# Fitting a minibinder to a beta-lactamase hydrolase-like protein

Let's begin with a phenylalanine. It sits on a strand near the start of the target chain, and its flat, oily ring faces the binder. Our target is the beta-lactamase hydrolase-like protein phosphatase-like domain-containing protein of a Nitrospinota bacterium, and our binder is a helical protein of 68 residues. Every structure and binding verdict here comes from computation, not experiment.

The target: MEYFELAENLVFGRQPGRKDMQTLADQGIRTLVNVRMADEEEPELPPDAEREAAHELGMNFVHIPVNAANISDELSGEIHQKLSEARKDGPVYVH

The starting binder: MSEARKEVVKILLRRAEVPEEEITDELVDAFLEAEDKGSFKERIEKFSKLVKSPKMAEIVEKFKERNQ

In silico complex, binder last:
């Protein structure tokens, strides 16, 4: 799976499909962070299905929906805090 | 919604300690476009023109290593 390593245990890449999630788990990803809106059309996996697949593969899952209407200093701080906590457990993949 | 993902990329780059003056719309767009199925060489050339800090150079070099 192609992704950018932005910092220690922090990577960024495209939305994973079901096969991609297995690949990410094999690559050592410990946490998936989905920042997409739940009402996004035609997702690779809906957030609930992604959560289930992540847990089946032994990965943690966090959903922090972000759009232009809700981005704020407060939301940016929440993202920072959740990423900081997750990175303590190992590599975090954000999409 | 590409605007939301642009904001997330900016947040991630700030957390990665990329200098704020380097976090331009052009750089952020390059990150989002690098997820495309375009030629690896074309994607690397675009980044090469935008990289100014040692931190960004490190990020791009690791991306190159992962893909070849």
């Amino acid at each position: 799976m192609e992704y950018f390593e932005l910092a220690e245990n922090l990577v960024f890449g495209r939305q994973p499909g079901r096969k991609d999630m297995q690949t990410l788990a094999d690559q050592g990803i410990r946490t998936l962070v989905n920042v997409r809106m739940a009402d996004e059309e035609e997702p690779e996996l809906p957030p609930d299905a992604e959560r289930e697949a992540a847990h089946e593969l032994g990965m943690n899952f966090v959903h922090i929906p972000v759009n232009a209407a809700n981005i704020s200093d407060e939301l940016s701080g929440e993202i920072h805090q959740k990423l900081s906590e997750a990175r303590k457990d190992g590599p975090v993949y954000v999409h | 919604m590409s605007e939301a993902r642009k904001e997330v990329v900016k947040i991630l780059l700030r957390r990665a300690e990329v200098p704020e003056e380097e976090i331009t719309d052009e750089l952020v767009d390059a990150f989002l476009e690098a997820e495309d199925k375009g030629s690896f060489k074309e994607r690397i050339e675009k980044f090469s023109k935008l990289v100014k800090s040692p931190k960004m150079a490190e990020i791009v070099e690791k991306f190159k290593e992962r893909n070849q």

That ring is the target's Phe4. Each variant is built on the best design so far, the incumbent, and compared with it.

## I59M

On this prediction, I59M would make binding weaker. The binder's Ile59, in helix 4, rests against the target's Leu6. Methionine is longer and more flexible, so it may fit less snugly, but this variant yields no reliable pose to inspect. We keep isoleucine.

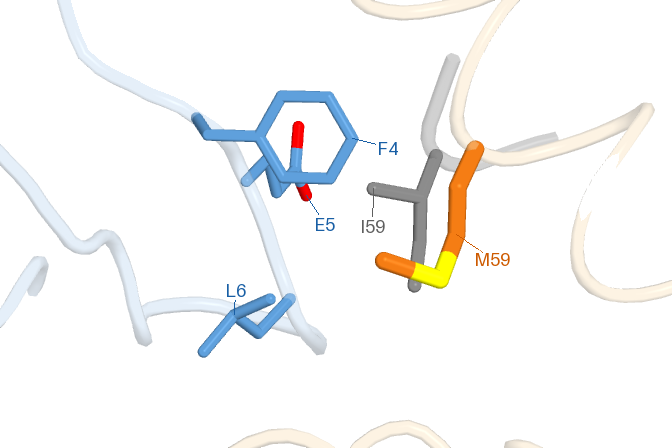
I59M beside the target's Phe4, Glu5 and Leu6, with the old side chain gray, the new one orange and target residues blue. Here and below, any dashes link polar atoms that lie close in one sampled model; the text counts only contacts that most of the models share.

## R15Q

For R15Q, predicted binding is far stronger than the incumbent's. In helix 1, arginine touches and hydrogen-bonds to the target's His80. Glutamine does both, and adds a hydrogen bond to the target's Ser84 and contact with its Leu10. A shorter, neutral amide plausibly suits this partly oily spot, with the target's positive Arg87 nearby. This becomes the incumbent.

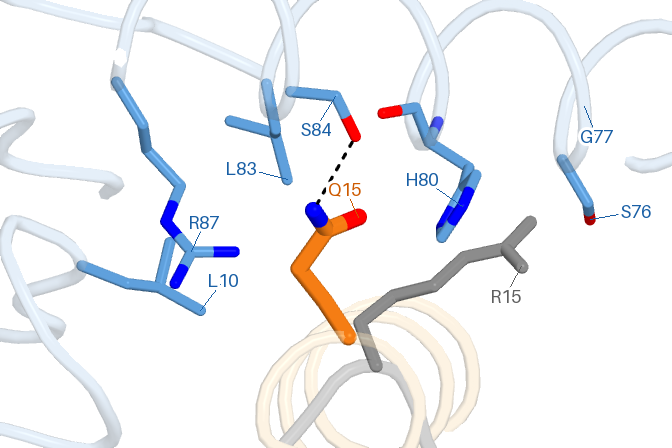
R15Q with the target's Leu10, His80, Ser84 and Arg87.

## R5E, L32R, D36R and R43Q

Introduced together, these mutations impair predicted binding. R5E removes a positive charge near the target's Arg36, which sounds helpful, but the glutamate finds no lasting partner. R43Q gives up a salt bridge to the target's Glu2, L32R loses a faint touch on its Phe12, and binder position 36 makes no steady contact either way. We can't single out a culprit, and we drop all four.

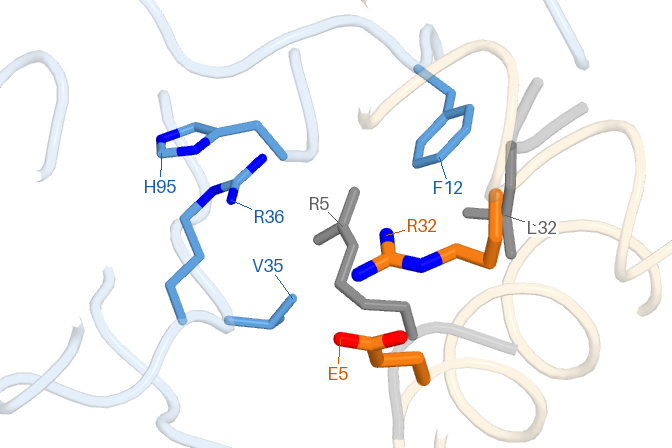
R5E and L32R with the target's Phe12, Val35 and Arg36.

## E35V and F47L

Here is the call for E35V with F47L: predicted binding is up. The binder's Glu35, in helix 2, lies against the target's Phe12, Gly13 and Arg14 and pairs with its Arg36. Valine surrenders both arginine contacts but now touches Phe4 as well. Leu47, in helix 3, keeps its predecessor's contact with Phe4.

Meanwhile, the binder's Arg5 gains a hydrogen bond to the Gly13 backbone. Oily packing between the rings may be worth more than a salt bridge, though neither mutation is tested alone. Both carry forward.

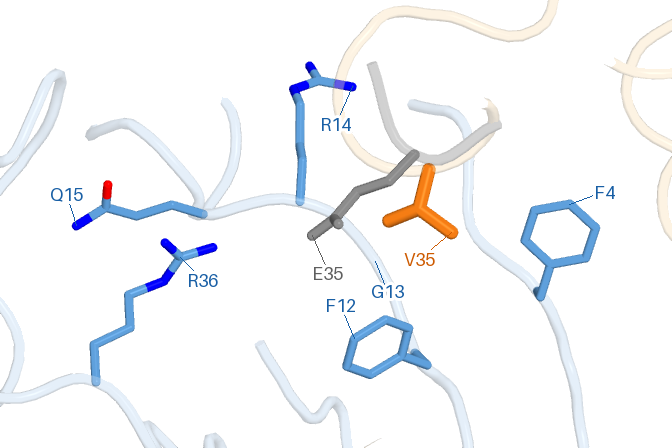
E35V with the target's Phe4, Phe12, Gly13, Arg14 and Arg36.

## F40R

By this prediction, F40R would leave binding about the same. Neither side chain at this loop position holds on to the target, which probably explains why so drastic a swap matters so little. The incumbent stays.

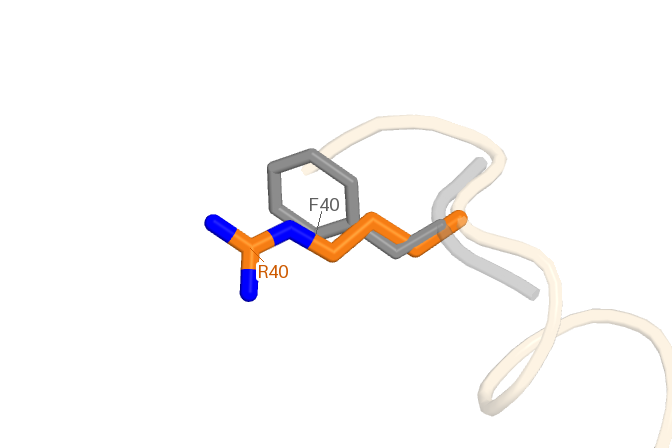
F40R, with no target residue close enough to draw.

## I44G

The I44G variant is predicted to bind more weakly than the incumbent. Ile44, in helix 3, only grazes the target's Phe4, and glycine loses even that. The binder's Ser39 also loses a hydrogen bond to the target's Glu2, and its Ile59 slips off Phe4. Glycine can loosen a helix and leave a cavity, so isoleucine may be supporting its neighbours. We keep it.

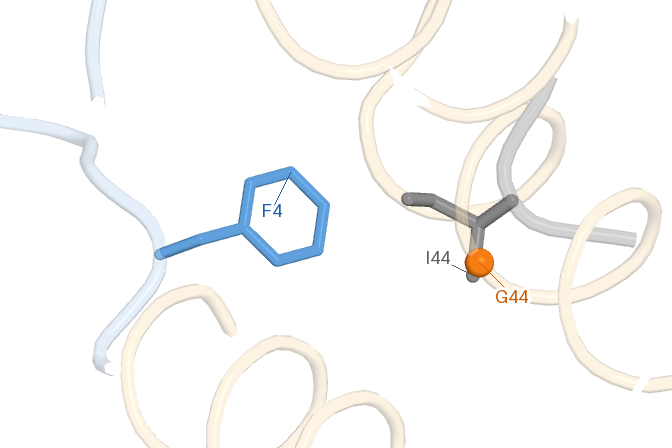
I44G beside the target's Phe4.

## A4T

In this binder, A4T has no clear effect on predicted binding. Both alanine and threonine, early in helix 1, lean on the target's Val66 and Asn67. The extra bulk appears tolerated but finds no new partner, so alanine stays.

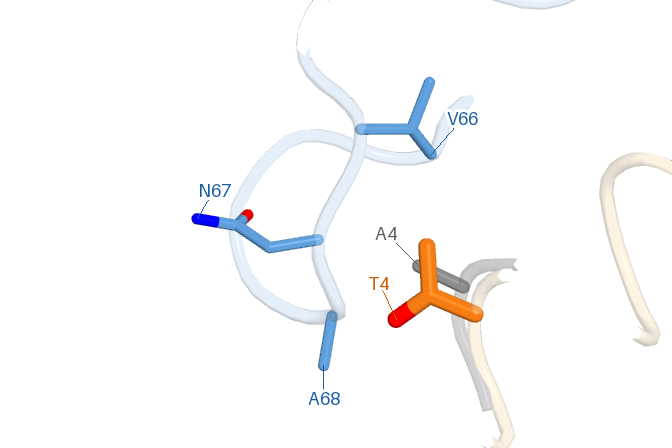
A4T with the target's Val66, Asn67 and Ala68.

## V8T, Q15K, F31Y and N67L

The call for this set: predicted binding is sharply down. The binder's polar Thr8 keeps contact with the target's Val35 but loses Val66. Lys15 still bonds to the target's Ser84, yet loses glutamine's bond to the His80 backbone and brings positive charge close to Arg87.

The binder's Tyr31 retains the old contacts, and its Leu67 sits more firmly on the target's Glu2. Positions 8 and 15 are the natural suspects, but neither is isolated. The incumbent stays.

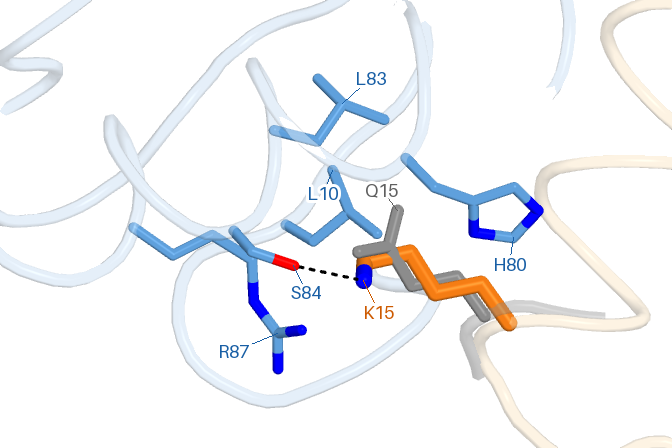
Q15K with the target's Leu10, His80, Leu83, Ser84 and Arg87.

## L32K

On this prediction, L32K would make binding little different. Leucine in helix 2 touches the target's Phe12, while lysine makes no lasting contact. The binder's Arg5 loses its bond to the target's Gly13 too. These losses don't explain the level result, though they suggest position 32 is forgiving. We keep leucine.

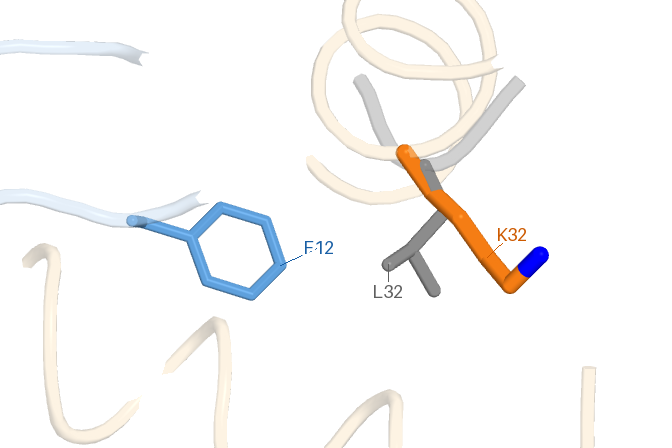
L32K beside the target's Phe12.

## F31M

With F31M, predicted binding is stronger than the incumbent's. The binder's Phe31, in helix 2, touches the target's Phe4, Leu6 and Phe12, whereas methionine touches only Phe4. Elsewhere, the binder's Arg66 gains a salt bridge to the target's Glu5, while its Ser39 loses the bond to Glu2. A flexible chain may let the surfaces settle together, but the contacts alone don't account for the gain. Met31 carries forward.

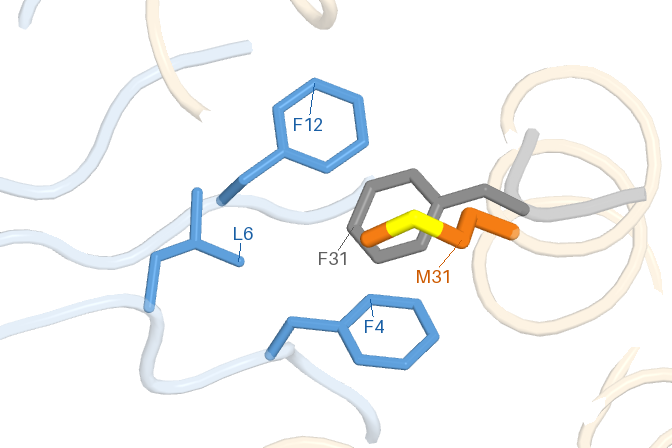
F31M with the target's Phe4, Leu6 and Phe12.

## V8I

Introducing V8I leaves predicted binding essentially unchanged. Both branched, oily side chains reach from helix 1 to the target's Val35 and Val66. There seems to be room for another carbon but no reward for it, so valine stays.

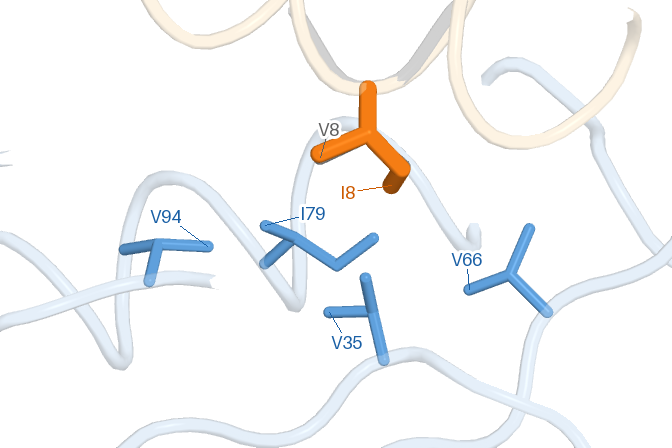
V8I with the target's Val35, Val66, Ile79 and Val94.

## F63W

Here is the call for F63W: predicted binding is down. Phenylalanine in helix 4 lies along the target's Glu2, Tyr3 and Phe4, while tryptophan keeps only Phe4. In this binder, the larger ring may struggle to lie along that stretch. We keep phenylalanine.

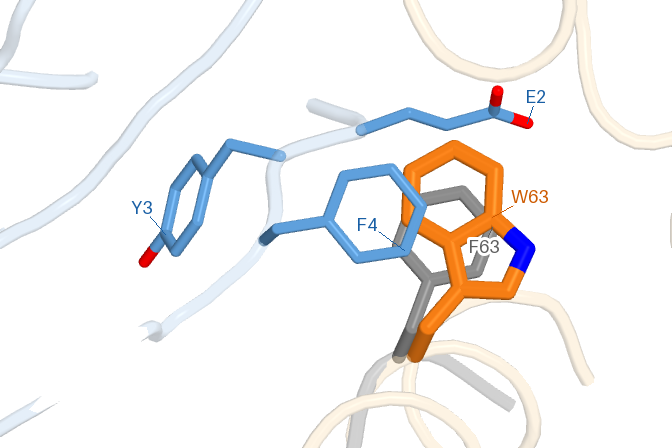
F63W with the target's Glu2, Tyr3 and Phe4.

## Q15R, L32P, D36W and F63I

Together, these mutations would make predicted binding far weaker. They replace the glutamine bonded to the target's His80 and Ser84, the leucine on its Phe12, an aspartate brushing its Arg14, and the ring along Glu2 to Phe4. No trustworthy pose emerges, so the new contacts are unknown. Proline may well disrupt helix 2, but we can't divide the blame. The incumbent stays.

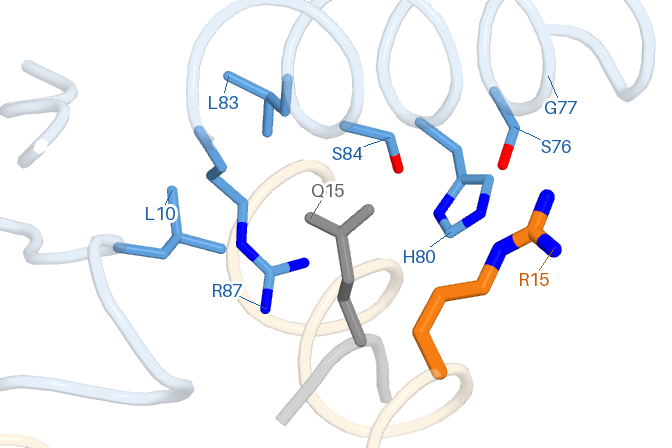
Q15R with the target's Leu10, His80, Ser84 and Arg87.

## M1S, E22D, L27V and L32I

This variant's predicted binding is stronger than the incumbent's. The binder's Ser1 makes a backbone hydrogen bond to the target's Glu40, where methionine had no steady partner. Ile32 keeps the contact with the target's Phe12, while binder positions 22 and 27 have no lasting contact before or after.

Elsewhere, the binder's Val35 returns to Phe12 and its Ser39 to Glu2, though its Lys62 loses a salt bridge to the target's Glu5. The gain may come from small adjustments across the interface, and all four mutations carry forward.

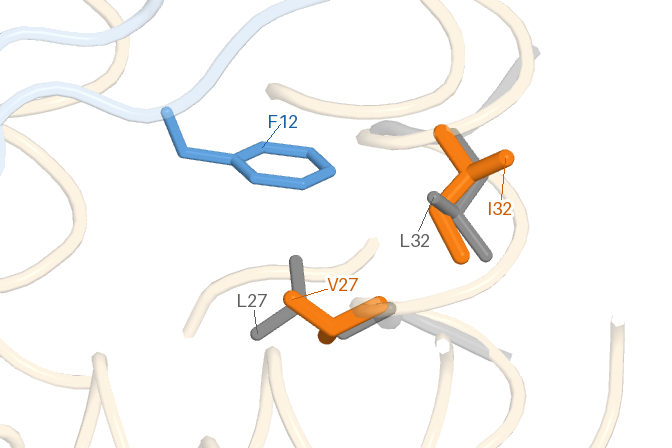
L32I and L27V with the target's Phe12.

## A34E and F63W

Introduced as a pair, A34E and F63W have little effect on predicted binding. Glutamate in helix 2 touches the target's Phe4, as alanine does. This time tryptophan keeps Glu2, Tyr3 and Phe4, so its fit apparently depends on its surroundings. Both A34E and the preceding mutations change those surroundings, so we can't credit glutamate with a rescue. The incumbent stays.

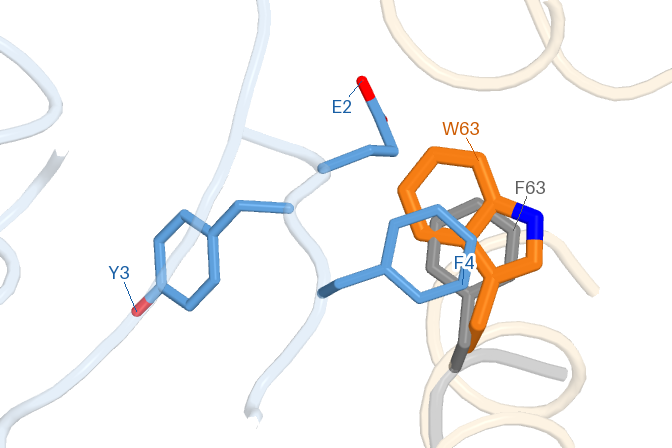
F63W alongside the target's Glu2, Tyr3 and Phe4.

## V8H, L12E, Q15R and S39P

The call for these mutations: predicted binding is steeply down. The binder's Leu12 nestles among the target's Leu6, Phe12 and Val94, while glutamate abandons them for Leu10. His8 moves from the target's Val35 and Val66 to Ile79 and Val94. Arg15 bonds to the target's Ser76 instead of His80 and Ser84, and Pro39 loses serine's bond to Glu2.

Helix 1 seems displaced, plausibly because polar groups now face an oily surface, though no mutation is isolated. We keep the incumbent.

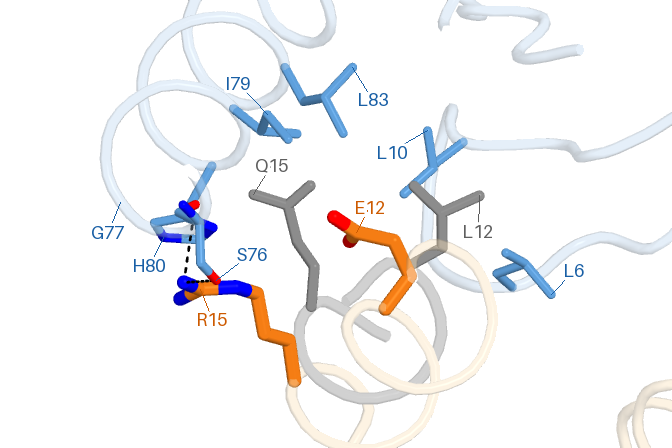
Q15R and L12E with the target's Leu6, Leu10, Ser76, Ile79 and His80.

## What this target wants

The best design carries M1S, R15Q, E22D, L27V, F31M, L32I, E35V and F47L, and is predicted to bind far more strongly than the starting binder.

Its sequence: SSEARKEVVKILLRQAEVPEEDITDEVVDAMIEAVDKGSFKERIEKLSKLVKSPKMAEIVEKFKERNQ

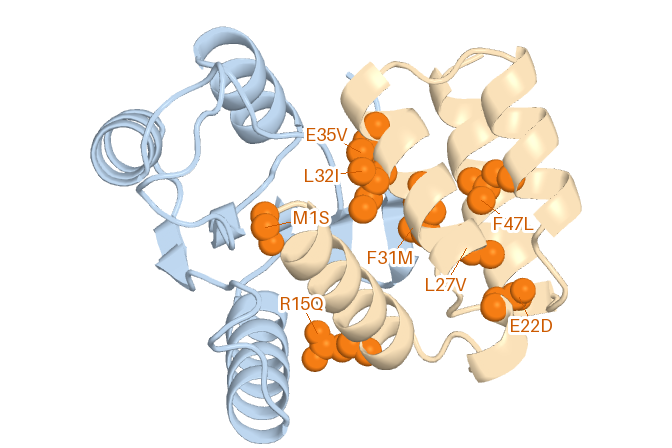
The final complex, with the target pale blue, the binder pale orange and side chains that differ from the start as orange spheres.

So, back to our ring. The predictions favor surrounding the target's Phe4 and Phe12 with mostly medium-sized oily side chains: Met31, Val35 and Leu47 on the binder, with Phe63 alongside and Ile59 on the target's Leu6. Along helix 1, they favor valine or isoleucine at 8 and keeping Leu12. The clearest single lesson is neutral glutamine at 15, bonding to the target's His80 and Ser84.

At the edges, the binder's Ser1, Arg5, Ser39 and Arg66 supply modelled hydrogen bonds, while its positions 4, 32 and 40 tolerate the single swaps tried. The predictions argue against arginine at 15, glycine at 44 and methionine at 59, and give no reason to enlarge Phe63. More tentatively, since these only come in combinations, they discourage lysine at 15, polar groups at 8 and 12, and proline in helix 2.